# Side-chain changes in a minibinder against a Microvirgula PilZ domain

The site on this PilZ domain-containing protein from Microvirgula posed a mixed chemical problem. Leucines and isoleucines on its strands lay among arginines, acidic residues and loop backbone, so a binder had to cover nonpolar surface without leaving polar groups buried and unpaired. All structures and outcomes below are unverified predictions from a structural model, not measurements.

Target sequence: MPFDRRRDRRLGRRLPVSLPARMETLDGDIDALCIDLGSDGLALRSDYVPRAGEHIVIAIQAPDVGGQPSAPLRVKAEVRRCNSVGGGLYEIGFRIVERHG

Starting minibinder sequence: HQSKAEILEEILEEIIDALDEPDEPFMEYIYLALEAADEYRRERENPPKLDIVIFILRLIIARLIPENPEAARAFEQRLQELLNQ

Co-folded model of the target and the binder:
Amino acid sequence: MPFDRRRDRRLGRRLPVSLPARMETLDGDIDALCIDLGSDGLALRSDYVPRAGEHIVIAIQAPDVGGQPSAPLRVKAEVRRCNSVGGGLYEIGFRIVERHG
Amino acid sequence: HQSKAEILEEILEEIIDALDEPDEPFMEYIYLALEAADEYRRERENPPKLDIVIFILRLIIARLIPENPEAARAFEQRLQELLNQ
């Protein structure tokens, strides 16, 4: 029986989102959609095929908050997985390794 | 003189106290923010982790705007004060 233990850390929580993102790669900037976000990781949907272990700077757009501009989140992330989801698209899982500014 | 981690945790507690029967999707944002803030504290307030916590807080505030725009504005102002610290 689940007793709510204040440390609600269920399985490396990932928040489903739908946020525009951009990968800054050696082949140039590539548009993507951020489809989940956690404190130490994220996933993107894109037509890019990364190399395993590749480090990519990712910029994720925040939604507007009451008309105030919000700075994007820019992180350096390591590719941890890449799965085809059909139609020439891939779901790319990342581990966040450091802020990139 | 509060640390940034303490201020972030206070902001989260104030948001939770301001909530009136939040639905489960909204609570998932709160739980993620708490996890991220705890990691930020444990990592000795590592600057890259701060940006992640702030980003999650902005997602929370954005979802609060339709239901409580005055509270959302107050939390955004408090967050801006933190960033100027």

The 85-residue binder initially met the target through helices 2 and 3. Each mutant was made from, and compared with, the working design, meaning the best sequence up to that point. Residues belong to the binder unless marked as the target's.

## 1. E35N+E39R+L59F

For E35N+E39R+L59F, predicted affinity went down. On helix 2, N35 exchanged a hydrogen bond to target S39 for contact with target L11, while R39 added a salt bridge to target D40. On helix 3, F59 reached target V17 and L19, but P48 left target R99 and K49 lost its bond to the target S39 backbone. The additions apparently did not offset the costs.

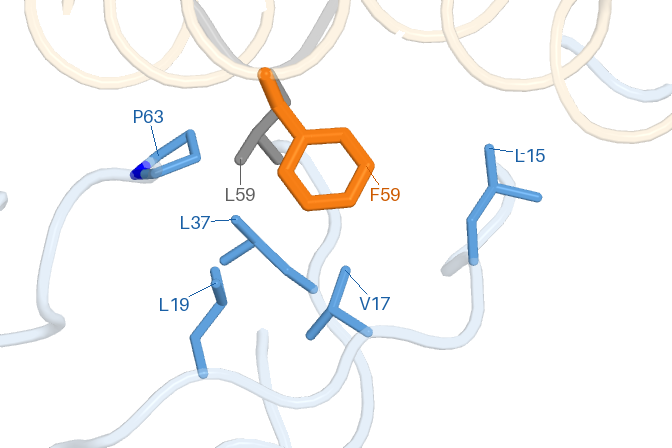
L59F is shown with target L15, V17, L19, L37 and P63, with the old side chain gray, the new one orange and target residues blue. These views use one predicted model apiece and draw its polar contacts as dashes; only those that persist from model to model count as bonds in the text.

## 2. A36P+F55I

Computed against the working design, A36P+F55I was strongly negative for binding. No reliable bound arrangement emerged. F55 on helix 3 had sat among target L19, L37, I60, Q61, A62 and L73, a largely nonpolar pocket that isoleucine may fill poorly. Proline, lacking a backbone amide hydrogen, may also have distorted helix 2 beside target S39.

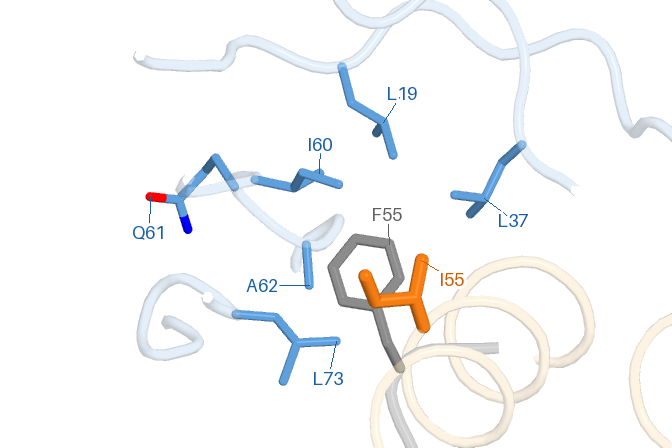
F55I is shown with target L19, L37, I60, Q61, A62 and L73.

## 3. Y31N+E39R+I61Y

The Y31N+E39R+I61Y variant was predicted to bind worse. N31 still touched target R13, R39 paired with target D40, and Y61 on helix 3 lay against target V65. However, the binder shifted, losing the hydrogen bonds from E35 and K49 to target S39. Both mutants carrying R39 had fared worse, although neither isolated it.

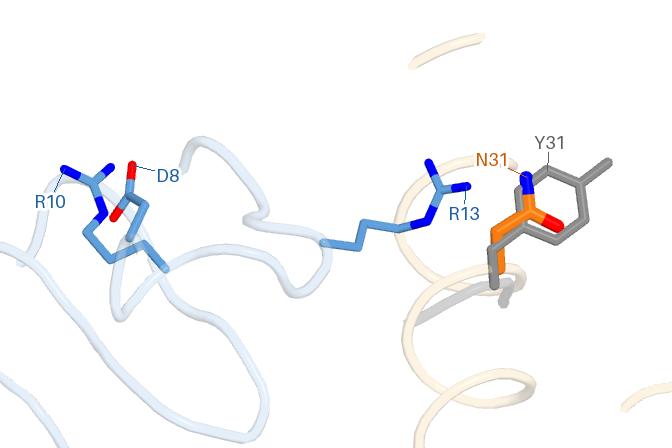
Y31N is shown with target D8, R10 and R13.

## 4. E28R+L32P+P48M

With E28R+L32P+P48M, modelled affinity stayed about level. On helix 2, charge reversal at position 28 removed a salt bridge to target R13, and P32 kept target L15 while leaving target R13, G38 and S39. M48 on helix 3 spread across target I96, E98 and R99, and E35 paired with target R9, which may have compensated. The changes were not kept.

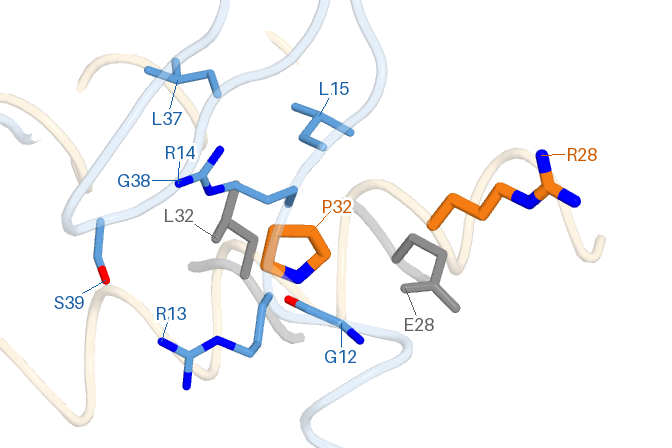
L32P and E28R are shown with target G12, R13, L15, G38 and S39.

## 5. Y31S+I52M

Relative to the working design, Y31S+I52M was computed to be roughly neutral and was set aside. S31 retained contact with target R13. On helix 3, I52 had touched target S39, L73 and I96, whereas methionine kept only L73. K49 lost its bond to the target S39 backbone as R58 gained one to target S70, possibly an even trade.

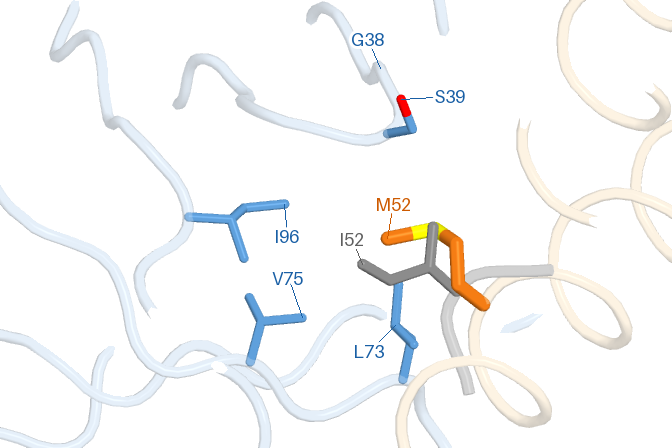
I52M is shown with target G38, S39, L73, V75 and I96.

## 6. L32Q+E35R+F55L

The L32Q+E35R+F55L variant was expected to bind more weakly. Q32 bonded to the target R13 backbone but gave up target G38 and S39, and R35 lost the hydrogen bond to that serine. L55 stayed in the pocket without reaching target Q61. Leucine plausibly filled less space than phenylalanine, though the helix 2 changes may have contributed.

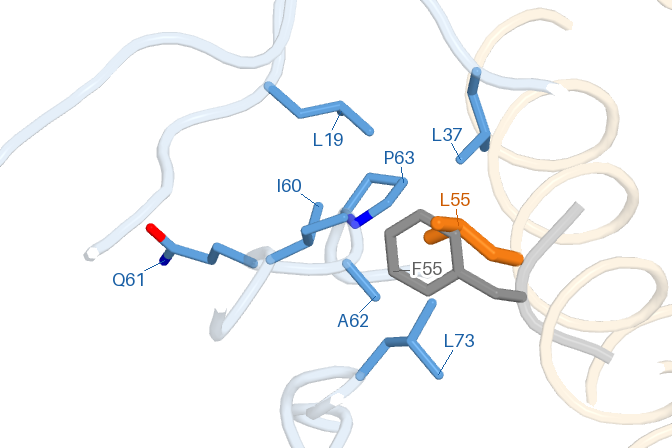
F55L is shown with target L19, L37, I60, Q61, A62 and L73.

## 7. Y31D+E39Q+F55N

For Y31D+E39Q+F55N, predicted affinity fell sharply. The binder could not be placed with confidence, so the new contacts were unknown. Y31 and E39 had engaged target R13 and S39, respectively. The likeliest liability was N55, a small polar amide replacing an aromatic ring among hydrocarbon side chains that cannot supply hydrogen bonds.

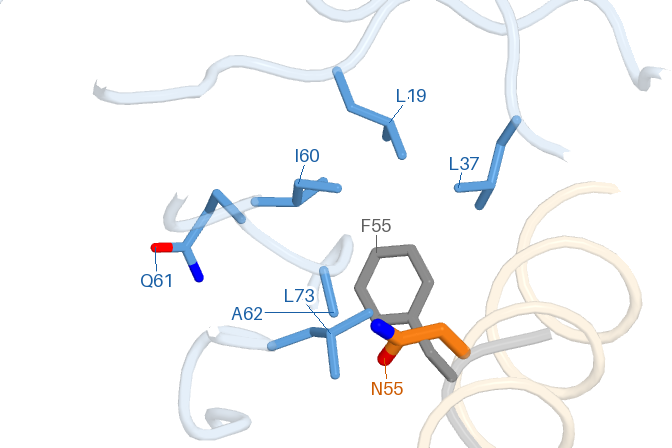
F55N is shown with target L19, L37, I60, Q61, A62 and L73.

## 8. E39Y+I65Y

The computed effect of E39Y+I65Y on binding was about flat, and the working design stood. Y39 only grazed target S39 and D40, losing glutamate's hydrogen bond, while Y65 on helix 3 met target G66 instead of V65. The binder shifted and shed the P48 contact with target R99 and the K49 bond to target S39, suggesting that neither was essential.

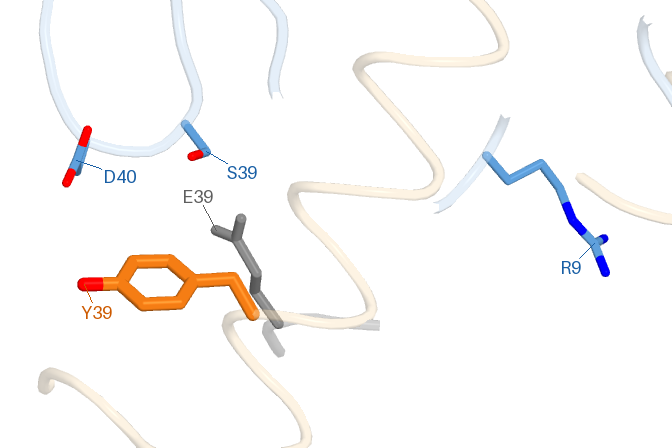
E39Y is shown with target R9, S39 and D40.

## 9. A36E+I65G

The A36E+I65G variant was modelled as a weaker binder. E36 formed a hydrogen bond to target S39, but the binder moved, and E39 and K49 lost theirs. G65 had no side chain to rest on target V65, and its flexibility may have loosened helix 3. New contacts, including a bond from Y29 to the target P16 backbone, evidently fell short.

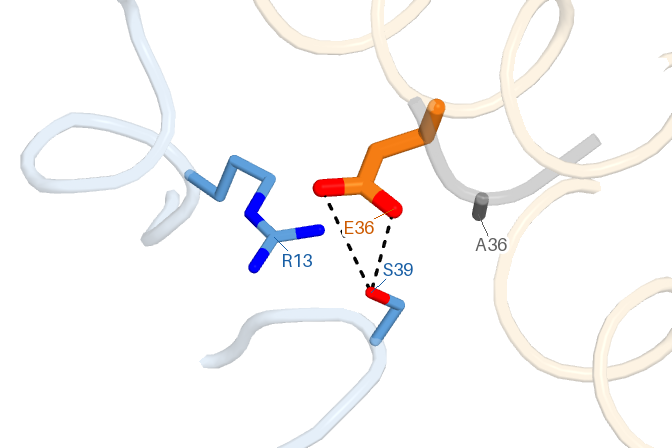
A36E is shown with target R13 and S39.

## 10. E28W+P48D+D51W

With E28W+P48D+D51W, predicted affinity dropped steeply. No dependable complex was obtained, so contacts could not explain the result. Tryptophan could not reproduce the E28 salt bridge to target R13, and W51 may have crowded target L73, which aspartate had only brushed. D48 introduced a charge where proline had rested on target R99.

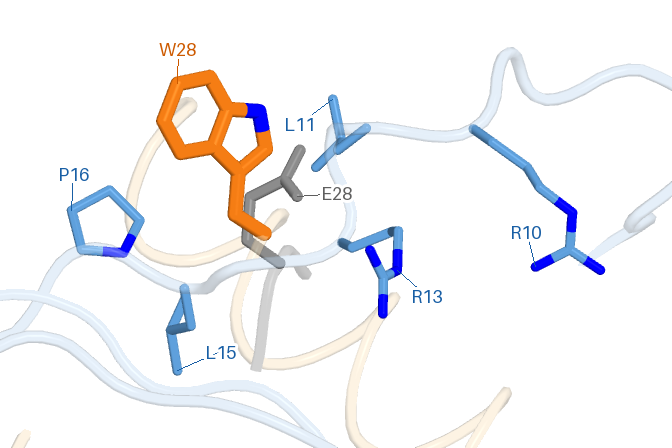
E28W is shown with target R10, L11, R13, L15 and P16.

## 11. I61L+I65E

Computed against the working design, I61L+I65E was positive for binding. L61 settled against target V65, which isoleucine had scarcely reached. E65 kept its contact with that valine and added a hydrogen bond to the target G66 backbone. This pairing of nonpolar cover and a hydrogen-bond acceptor seemed to suit the loop, although E35 lost its bond to target S39. Both changes were carried forward.

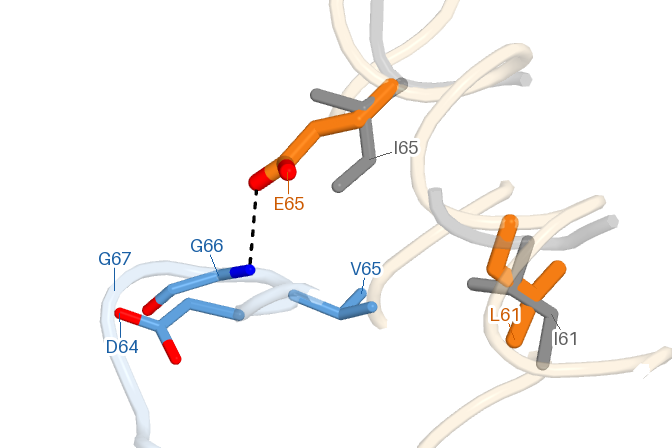
I65E and I61L are shown with target D64, V65, G66 and G67.

## 12. A36T+E39Q

The A36T+E39Q variant was predicted to bind better and became the working design. T36 made fuller contact with target S39 than alanine had, and Q39 preserved the hydrogen bond to it. The neutral amide may also have eased repulsion from nearby target D40. Elsewhere, P48 gained target I96 and I52 left target S39.

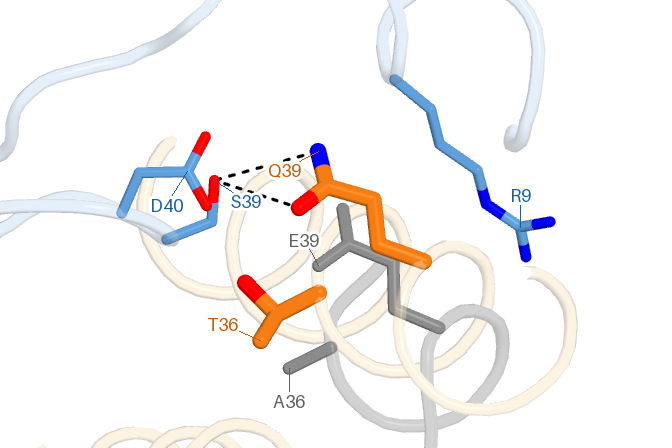
E39Q and A36T are shown with target R9, S39 and D40.

## 13. E13N+E28Y+A62P

For E13N+E28Y+A62P, modelled affinity was far lower. Y28 lost the salt bridge to target R13, and P62 lost alanine's contact with target P63, perhaps by distorting helix 3. The binder repositioned, bringing N13 on helix 1 against target R13. On helix 2, Y31 and L32 left that arginine, and Y29 left target L15.

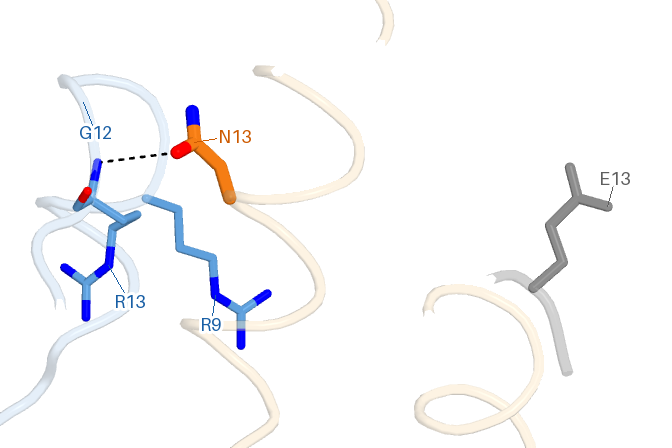
E13N is shown with target R9, G12 and R13, with the old binder laid onto the new pose.

## 14. E35W+L61M+E76K

Compared with the working design, E35W+L61M+E76K was computed to be unfavorable for binding. W35 lay on target L11 and bonded to target S39, while Q39 lost its own bond there, suggesting competition for the serine. M61 kept target V65, and K76 on helix 4 added a bond to that valine's backbone and contact with target Q68. P48 lost target I96.

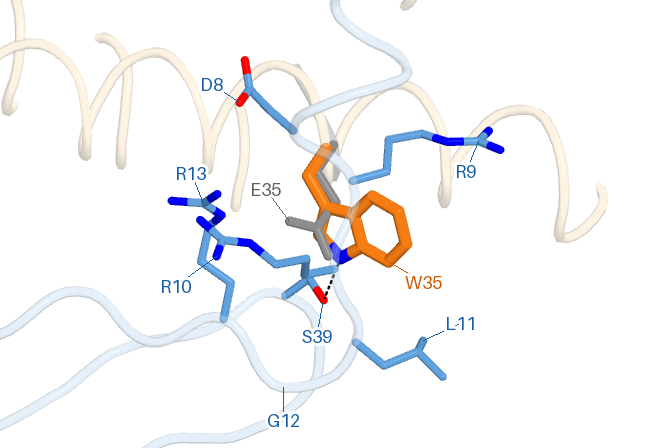
E35W is shown with target R9, L11, G12, R13 and S39.

## 15. E13F+R58Q+R73K

The E13F+R58Q+R73K variant was expected to bind more tightly, and all three changes were kept. On helix 3, Q58 retained arginine's contact with target S70 and added a hydrogen bond to the target A71 backbone. Nearby, L59 moved from target P63 to target A62. Neither F13 on helix 1 nor K73 on helix 4 touched the target consistently, making Q58 a plausible but unproven source of the gain.

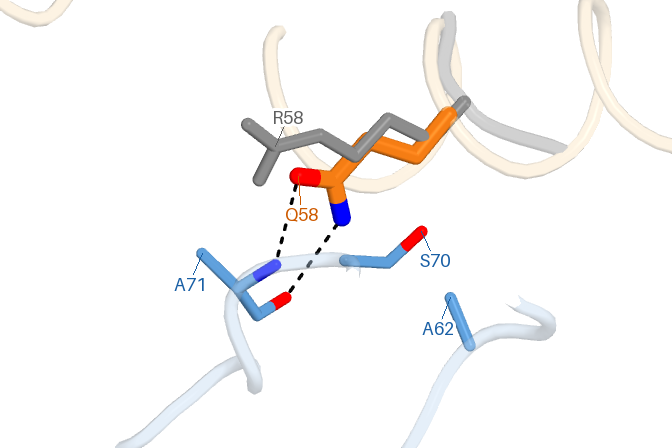
R58Q is shown with target A62, S70 and A71.

## 16. P25E+P48A+E76N

With P25E+P48A+E76N, predicted affinity went up, and this mutant became the working design. A48 touched target E98 and R99 rather than I96 and E98, and neighboring K49 gained a salt bridge to target D40. N76 kept target V65 but released target Q68, while E25 made no lasting contact. Replacing prolines early in helices 2 and 3 may have let the backbone adjust.

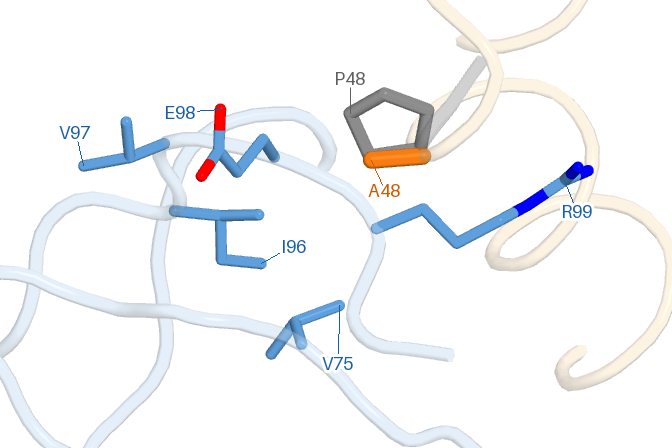
P48A is shown with target V75, I96, V97, E98 and R99.

## 17. Y31E+T36L+A48E

The computed effect of Y31E+T36L+A48E on binding was negative. E31 and E48 formed salt bridges with target R13 and R99, respectively, but E28 and E35 both lost the bridges they had held to target R13. L36 stayed against target S39 while Q39 lost its hydrogen bond there. The new helix 2 side chains appeared to displace existing partners.

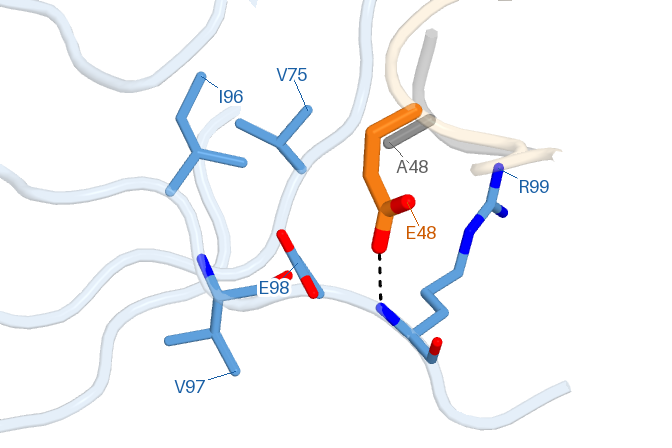
A48E is shown with target V75, I96, V97, E98 and R99.

## 18. I52V+L59R

The I52V+L59R variant was predicted to bind less well. The shorter V52 kept target L73 but no longer reached target I96. R59 lay against target L19 and P63, placing a charge on nonpolar surface, probably at a cost in lost hydration. The K49 salt bridge to target D40 and the F55 contact with target P72 also disappeared.

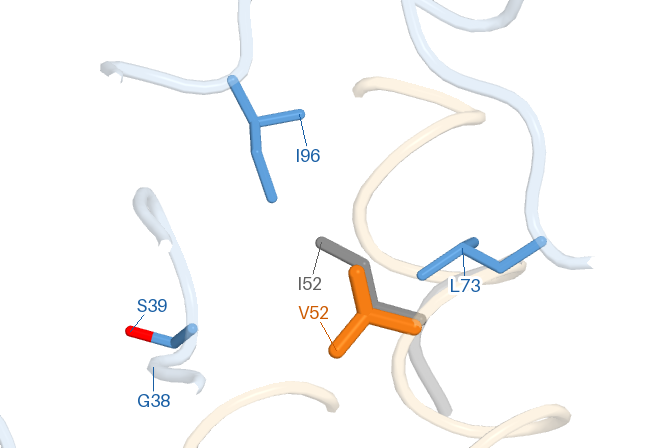
I52V is shown with target G38, S39, L73 and I96.

## The resulting design

The best design was mutant 16, which also carried the changes from mutants 11, 12 and 15. It was predicted to bind far better than the starting design, and its interface was modelled with confidence.

Final sequence: HQSKAEILEEILFEIIDALDEPDEEFMEYIYLALETADQYRRERENPAKLDIVIFILQLILARLEPENPEAAKAFNQRLQELLNQ

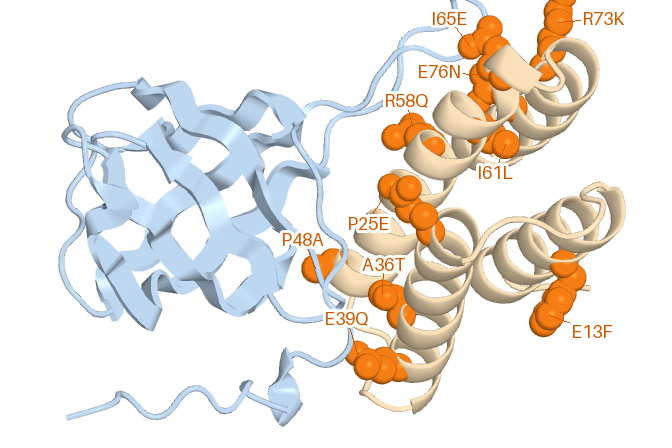
The whole final complex is shown with the target pale blue, the binder pale orange and side chains that differ from the start as orange spheres.

## What the target wants from a binder

The predictions favored a nonpolar center on helix 3: phenylalanine at 55 in the pocket lined by target L19, L37, I60 and L73, flanked by I52 and L59. Along the target loop from P63 to A71, they favored nonpolar L61 and A62 together with Q58 and E65, whose polar tips bonded to target backbone. A48 lay beside target E98 and R99, while K49 and D51 supplied opposite charges for target D40 and R99.

On helix 2, the favored combination placed modest, neutral polar side chains, T36 and Q39, at target S39. Acidic E28 and E35 paired with target R13, and Y29, Y31 and L32 covered target R13 and L15, although this patch tolerated some substitution.

The predictions argued against smaller or polar residues at 55, arginine at 39 or 59, glycine at 65 and proline at 36 or 62, with the caution that each was tried only alongside other changes. They also tended to disfavor new hydrogen bonds or salt bridges that displaced existing partners of target R13 and S39.